The target is a thioredoxin-like fold domain-containing protein from Sulfurimonas, and the sequence shown may be a single domain of it.

Target sequence: MKLFYIILLCFNLFASEYKTDENTSLNFLNSISKYEINIGSGSDSDIYVFVDPLCSLSQKYITKIFEDKLLKSKNTYHIFLLELPRFESIEFIQYIYQSENPKSTLLDIMLNNNTFIDFDEFEANEKTLQIIDDISKFAKSLNIKLRPYFIFFDRDAKFCRDSEGVAPCLANEFNE

The binder is a 69-residue minibinder with this starting sequence: MSEEEEEEEKEERIEEMKESMKEAFKKGASLSSVLKAFGYDPENEDDEESEDRAAVLIYALQFYLELRR

Computed backbone of the complex, before any changes:
Amino acid sequence: MKLFYIILLCFNLFASEYKTDENTSLNFLNSISKYEINIGSGSDSDIYVFVDPLCSLSQKYITKIFEDKLLKSKNTYHIFLLELPRFESIEFIQYIYQSENPKSTLLDIMLNNNTFIDFDEFEANEKTLQIIDDISKFAKSLNIKLRPYFIFFDRDAKFCRDSEGVAPCLANEFNE
Amino acid sequence: MSEEEEEEEKEERIEEMKESMKEAFKKGASLSSVLKAFGYDPENEDDEESEDRAAVLIYALQFYLELRR
């Protein structure tokens, strides 16, 4: 009887050790995770999404996940703002992160098209510039070029994937 | 085309897309190949197609994750 419980405890500890892909990927995102804007509260999947607030595809992506009650109940979407240079959106990104409620401001801009913002008296503070710099450095280290760009964990395969369907270094590293 | 007819056509198109994605994944298609097959092109800047492409990104990932659980 006690031996059976000891074996089960060892199995659980053993299984926890081999779940390193999720923990490794969360540590990889650790430098920016404090800046996330969350949509949804589901526990089925954590989906990390990089968007530009003026990008039409990014706007439709955010709108669809926000308006879909089932998706929000299944998943948590962790949103990060990252400028795609052709949209020249840096002041919008600064405005969102510096606002009292970044989530509400993001949704006003991306869902409700409230983009007529007077930046004449707006100035990004040091905290806001640091948020943007940290996210930009993270994205550069991964060569993130798309918006939206997503990262997710395939729990059965013990690796992460991105919006291109391949995370070759992470997947190969842990499966090989 | 009336507003009602346009919305019905859009809903039908989205449901056909969802069923096609599920079928492709059941046959073993990769996430990247499904995204590509349904018109996800990161270099396409056409705003008129952005709603359909957003649906591709969202539902392809969701069905991929659901079938692999």

The site spans helices, strands and loops of the target. It includes the nonpolar Ile47, Leu57, Phe150 and Phe152, a helical stretch bearing Ser56, Lys60, Tyr61 and Lys64, and the charged Arg86 and Asp154. The binder meets it mainly through its third helix. All structures and outcomes here are computed predictions, not experimental measurements.

Each mutant adds one substitution to the parent sequence, meaning the best design so far.

## Mutant 1: A54K

The A54K variant, set against the parent sequence, is predicted to be a far weaker binder. Ala54, in the binder's third helix, rests against the target's Lys60 and Tyr61. With lysine, no reliable bound arrangement emerges, so there are no new contacts to read. A long, positive side chain probably fits poorly in this close space beside another lysine.

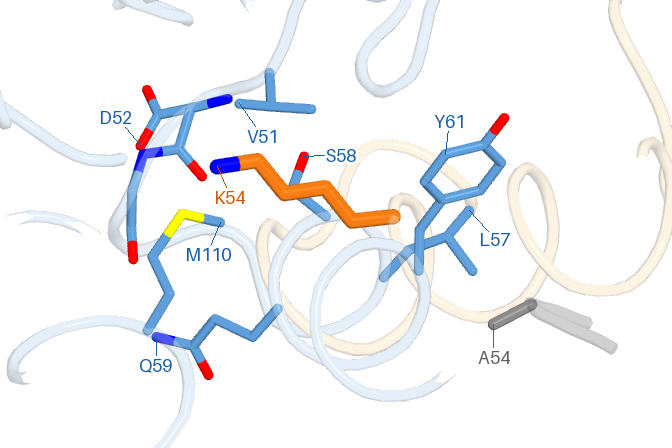
A54K laid onto the parent's pose near target Leu57 and Tyr61, with the old side chain gray, the new one orange and target residues blue. Only one of the repeated predictions is pictured each time, with dashes for its possible hydrogen bonds; the text follows the consensus of the predictions, so the two can differ.

## Mutant 2: R69Y

R69Y is predicted to make a poorer binder than the parent sequence. The binder's terminal Arg69 lies near the like-charged target Arg155. Tyrosine removes that pairing, hydrogen bonds to the backbone of target Phe153 and Arg155, and leans on Asp154 and Arg155. These seemingly helpful contacts do not explain the loss.

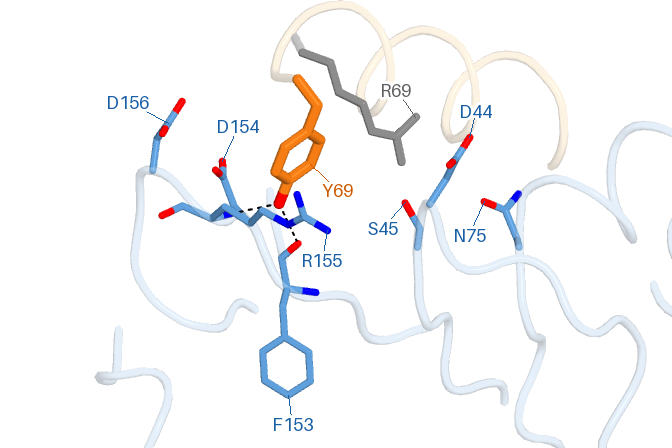
R69Y with target Phe153, Asp154 and Arg155.

## Mutant 3: A54P

The predicted effect of A54P on binding is detrimental. Proline keeps alanine's contacts with target Lys60 and Tyr61, but the binder moves, gaining contacts with target Glu164 and Leu57 while losing Leu146 and Arg86. Proline lacks the amide hydrogen needed for helical hydrogen bonding, so it may distort the third helix.

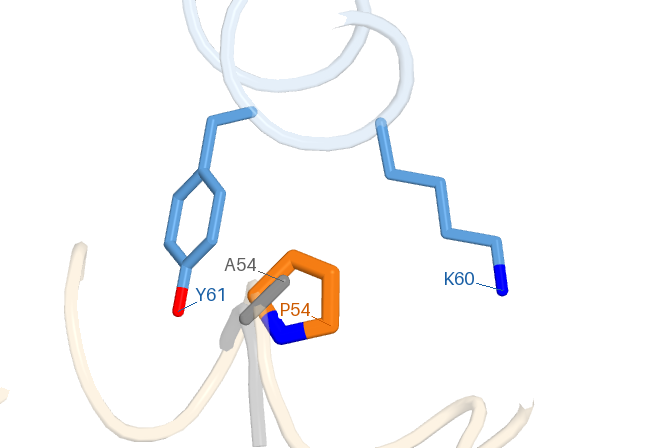
A54P with target Lys60 and Tyr61, the old binder laid onto the new pose.

## Mutant 4: E45K

Judged against the parent sequence, the E45K variant's modelled hold on the target is neither firmer nor looser. Glu45, in a binder loop, forms a salt bridge with target Arg86, and lysine puts a like charge there instead. Tolerance of this reversal suggests that the bridge contributes little, as is common for charge pairs exposed to water.

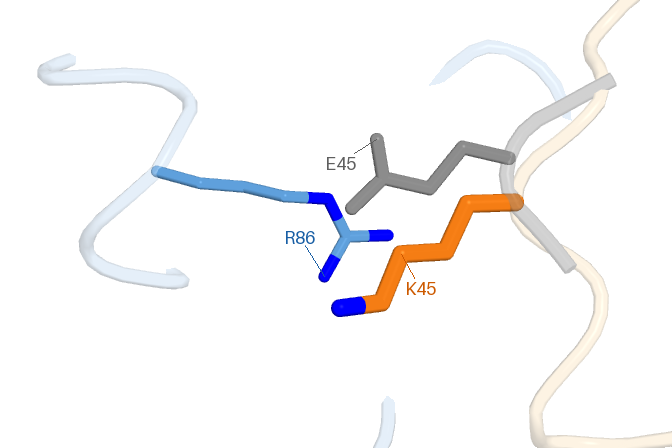
E45K with target Arg86.

## Mutant 5: L35W

In the prediction, L35W appears to be neutral. Leu35, in the binder's second helix, has no consistent contact with the target, whereas tryptophan reaches target Phe150 and Ser163. The binder also repositions, parting its Ala54 from target Tyr61 and its Ala55 from target Lys64. The gains and losses may cancel.

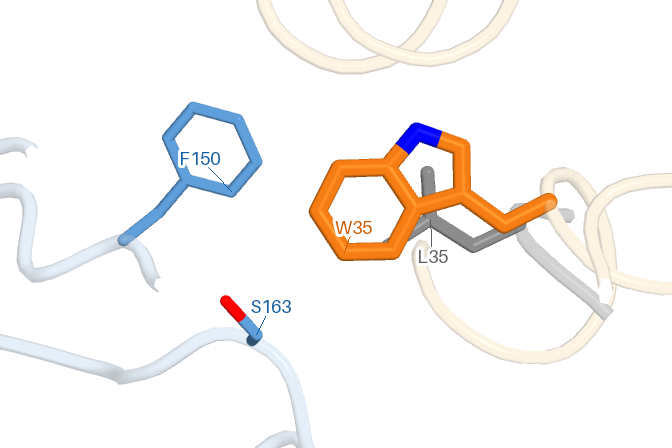
L35W with target Phe150 and Ser163.

## Mutant 6: S50A

S50A is expected to strengthen the complex. Ser50, early in the binder's third helix, hydrogen bonds to target Ser56, and alanine stays against that residue without the bond. The binder resettles, bringing its Tyr40 to target Leu57 and its Glu51 to target Lys60, while giving up polar links to target Asp68 and Asp154. Alanine favors helices and has no hydroxyl to strip of water, which may outweigh the lost bonds. This mutant becomes the parent sequence.

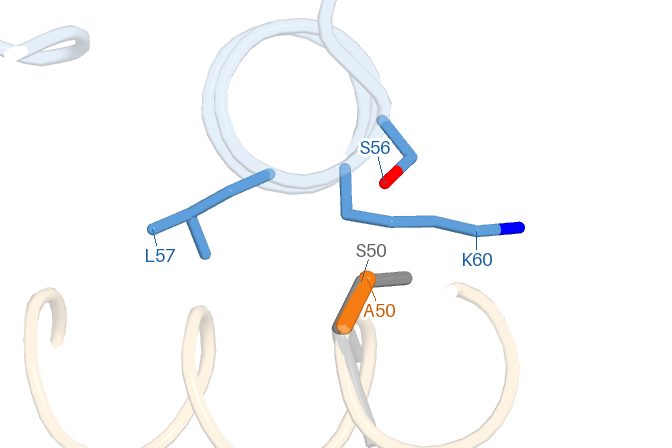
S50A with target Ser56, Leu57 and Lys60.

## Mutant 7: A50Y

The A50Y variant is a much weaker predicted binder than its parent. Where alanine meets only target Ser56, tyrosine also spreads over Leu57 and Lys60. However, binder Asp47 loses a hydrogen bond to target Ser56, and binder Glu45 loses its close fit with Arg86. The ring probably wedges this end of the helix away from the target.

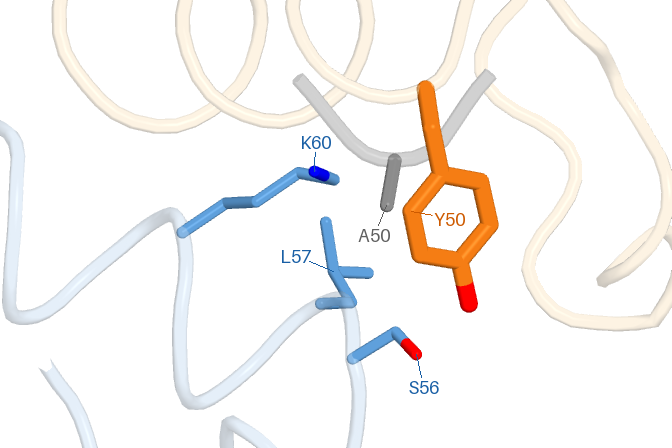
A50Y with target Ser56, Leu57 and Lys60.

## Mutant 8: Y64F

Y64F is predicted to leave binding about unchanged. Tyr64, late in the binder's third helix, lies against target Phe152, and phenylalanine does the same. In this parent, the aromatic ring seems sufficient and the hydroxyl dispensable.

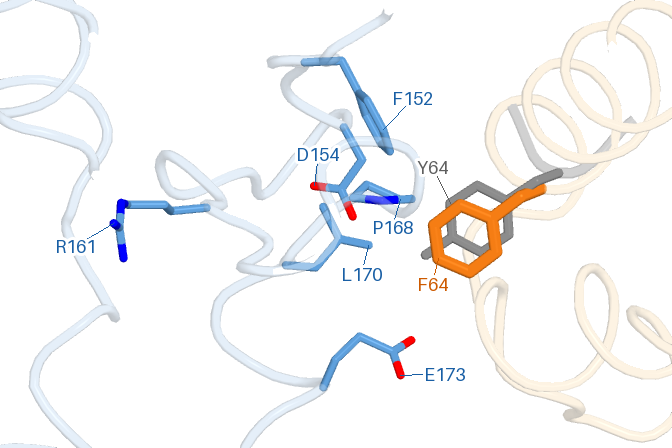
Y64F with target Phe152 and Asp154.

## Mutant 9: R53Q

The computed effect of R53Q is favorable. Arginine and glutamine at this third-helix position both only graze target Leu57. Elsewhere, binder Arg68 regains its salt bridge to target Asp154, and binder Tyr40 leaves target Leu57. Removing a positive charge near the target's lysine-bearing helix may help, though the local contacts offer no clear explanation. R53Q joins S50A in the parent sequence.

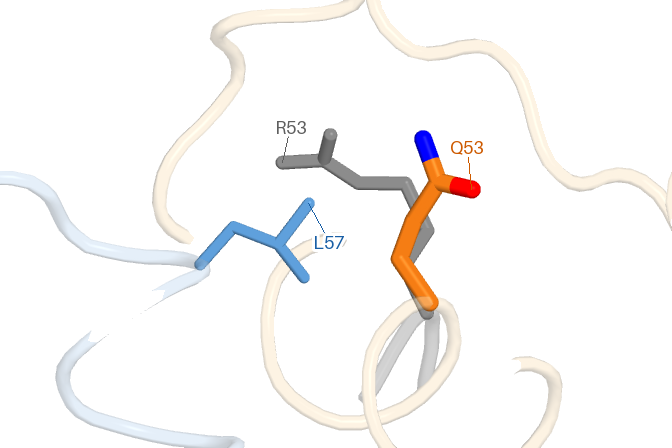
R53Q with target Leu57.

## Mutant 10: E6K

The E6K variant's predicted grip is about as firm as the parent's. Position 6 lies in the binder's first helix, where neither side chain engages the target. The bridge from binder Arg68 to target Asp154 disappears again, suggesting that it is not decisive on its own.

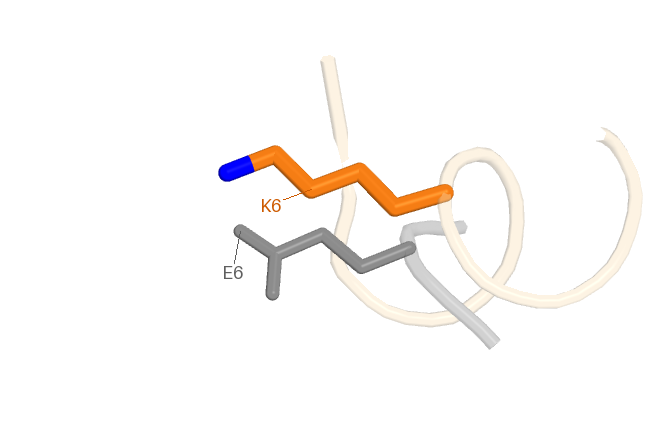
E6K, with no target residue close enough to be drawn.

## Mutant 11: E45D

As modelled, E45D appears to make little difference to binding. The shorter aspartate keeps the salt bridge with target Arg86 and touches Phe87. The binder adjusts, trading some contacts along the target's helical stretch for others, including Leu71 and Val166. As with lysine, this loop position seems permissive.

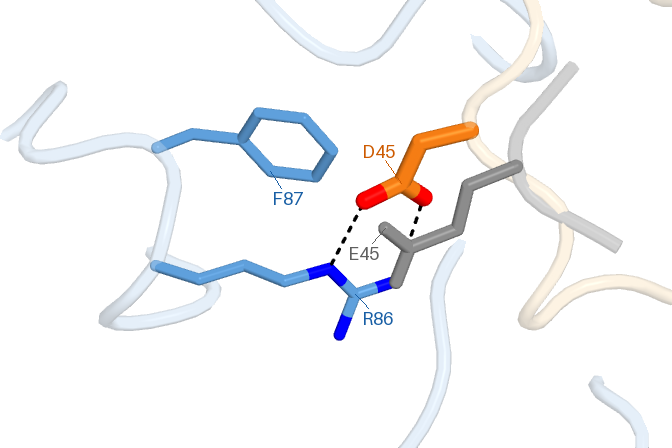
E45D with target Arg86 and Phe87.

## Mutant 12: A50F

A50F is expected to weaken the complex severely. Phenylalanine adds target Lys60 to alanine's contact with Ser56, but contacts with target Arg86, Asp154 and Ser45 are lost at both ends of the interface. Since tyrosine fares similarly, bulk is the likely problem, with or without a hydroxyl.

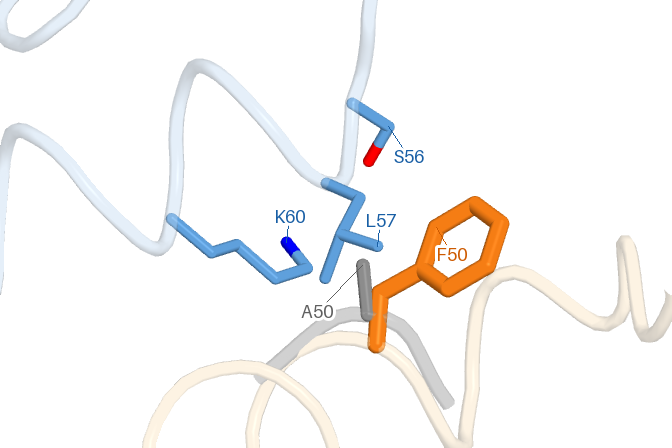
A50F with target Ser56, Leu57 and Lys60.

## Mutant 13: L65Y

Set against the parent sequence, the L65Y variant is predicted to bind far more weakly. Leu65, near the end of the binder's third helix, nestles against target Ile47 and Phe152. Tyrosine keeps Phe152 but exchanges Ile47 for Ser45. Binder Leu61 also loses target Ile47, binder Tyr64 loses Phe152, and binder Ala54 loses target Tyr61. The larger, more polar side chain seems to disrupt a closely fitted hydrophobic patch.

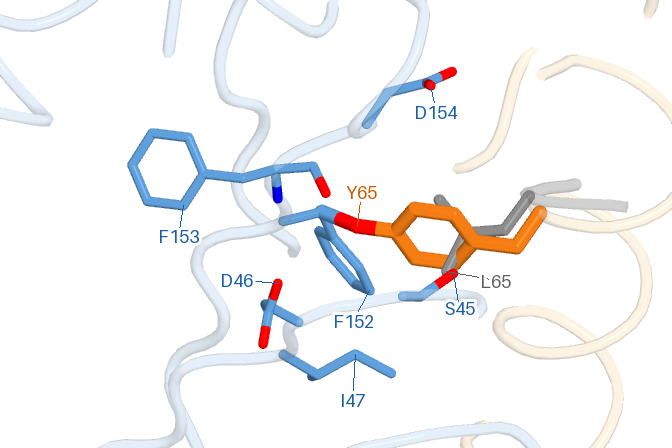
L65Y with target Ser45, Ile47 and Phe152.

## Mutant 14: A55P

A55P is predicted to leave a much poorer binder. Binder Ala55 touches target Lys64, whereas proline makes no lasting contact, and neighboring Ala54 loses target Tyr61. New contacts with target Leu57 and Asp44 do not compensate. As at position 54, proline probably disturbs the main binding helix.

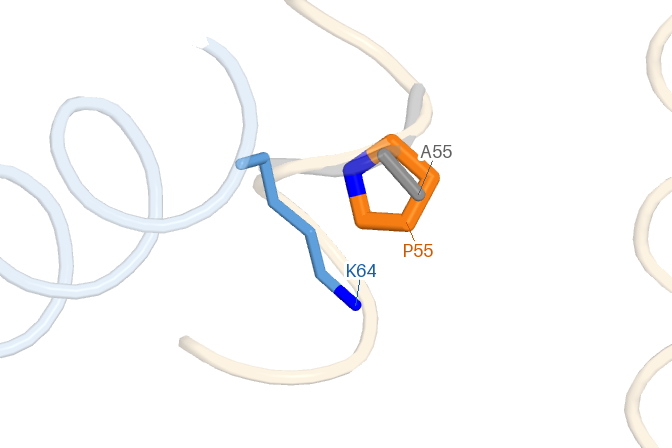
A55P with target Lys64.

## Mutant 15: I58A

The predicted effect of I58A on binding is beneficial. Ile58, midway along the binder's third helix, contacts target Tyr61, Lys64 and Ile65, and alanine retains only Tyr61. Binder Ala50 now reaches target Lys60, while binder Tyr59 hydrogen bonds to target Asp68 and binder Arg68 pairs with Asp156. Some contacts with target Lys64 and Arg86 are lost elsewhere. Replacing a branched side chain with a small, helix-favoring one may let the helix seat more comfortably. I58A is carried forward in the parent sequence.

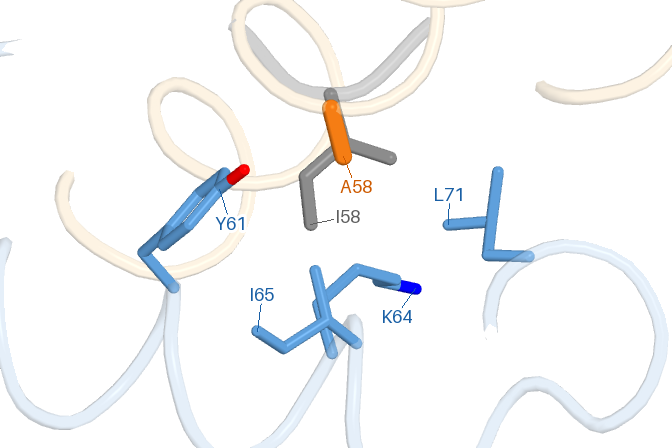
I58A with target Tyr61, Lys64, Ile65 and Leu71.

## Mutant 16: Y40I

Compared with the parent sequence, the Y40I variant has a looser predicted hold. Tyr40, in a binder loop, lies against target Glu164 and hydrogen bonds to its backbone. Isoleucine is shorter, has no hydroxyl and fails to engage the target. Contacts with target Lys60 and Asp156 also lapse, although binder Tyr59 gains a bond to target Lys64. Tyrosine's reach, its hydrogen bond or both probably matter.

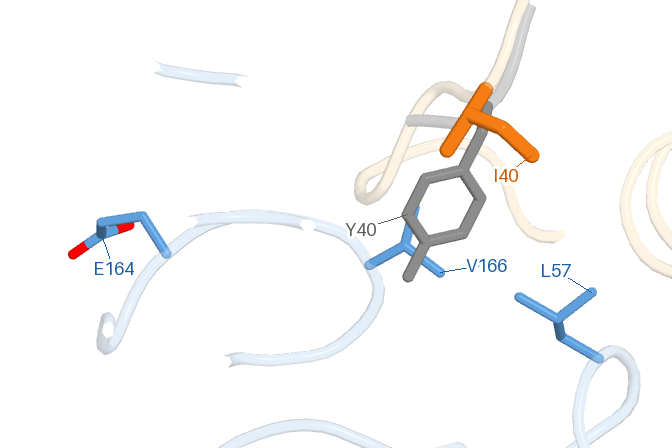
Y40I with target Leu57, Glu164 and Val166.

## Mutant 17: L65F

In the model, L65F appears to compromise binding. Phenylalanine preserves leucine's contacts with target Ile47 and Phe152 and adds Ser45. Yet the binder is displaced, separating its Leu61 from target Ile47 and its Leu35 from Val166, and loosening its Arg68 from Asp154. The penalty is milder than tyrosine's in an earlier parent, but both rings seem too bulky here.

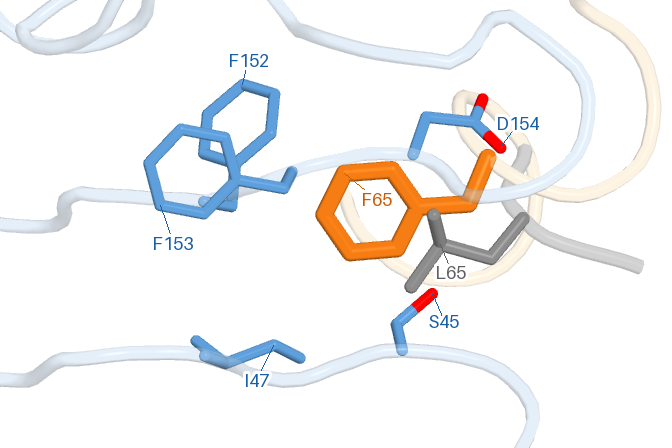
L65F with target Ser45, Ile47 and Phe152.

## Mutant 18: Y64L

Y64L is expected to weaken the complex greatly. In this parent, binder Tyr64 lies against target Phe152 and Asp154 and hydrogen bonds to the latter. Leucine maintains none of this, the binder shifts, and its Arg68 loses the bridge to target Asp156. Because phenylalanine is tolerated in an earlier parent, the missing ring is the likelier cause than the missing hydroxyl.

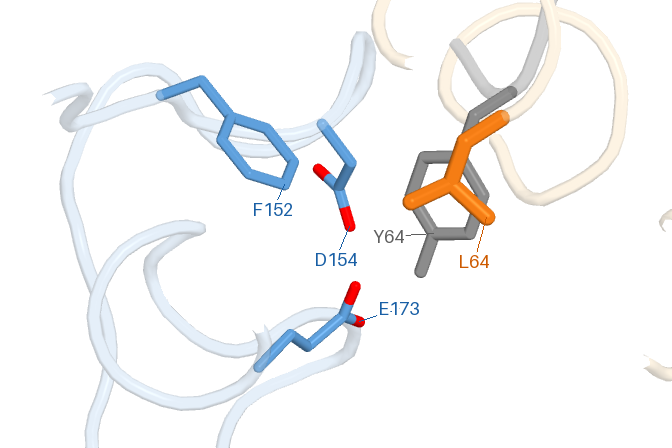
Y64L with target Phe152, Asp154 and Glu173.

## What the predictions favor

The best design combines S50A, R53Q and I58A. It is predicted to bind far better than the starting design, with a confidently modelled interface.

Final sequence: MSEEEEEEEKEERIEEMKESMKEAFKKGASLSSVLKAFGYDPENEDDEEAEDQAAVLAYALQFYLELRR

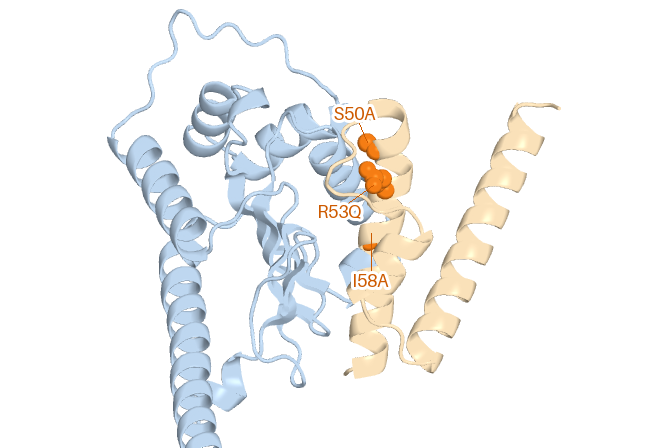
The final complex, with the target pale blue, the binder pale orange and side chains that differ from the start as orange spheres.

The predictions favor an unbroken third helix with small side chains facing the target's Ser56, Lys60 and Tyr61. Alanine is the preferred residue among those tried at binder positions 50, 54 and 58, and glutamine is preferred to arginine at 53.

The target's hydrophobic patch calls for larger, well-fitted groups: leucine at binder position 65 against Ile47 and Phe152, and an aromatic ring at 64 against Phe152. Binder Leu31, Leu57 and Leu61 complete this packing, though they are untested. Around the edge, the predictions favor keeping binder Tyr40, which reaches target Glu164, and binder Arg69, which ends up paired with target Asp44. Charge at binder positions 6 and 45 seems to matter little.

The substitutions to avoid are proline at binder positions 54 and 55, lysine at 54, aromatic rings at 50 and 65, and the aliphatic replacements Y40I and Y64L. For this target, a side chain that lets its neighbors seat well tends to be favored over one that simply touches more surface.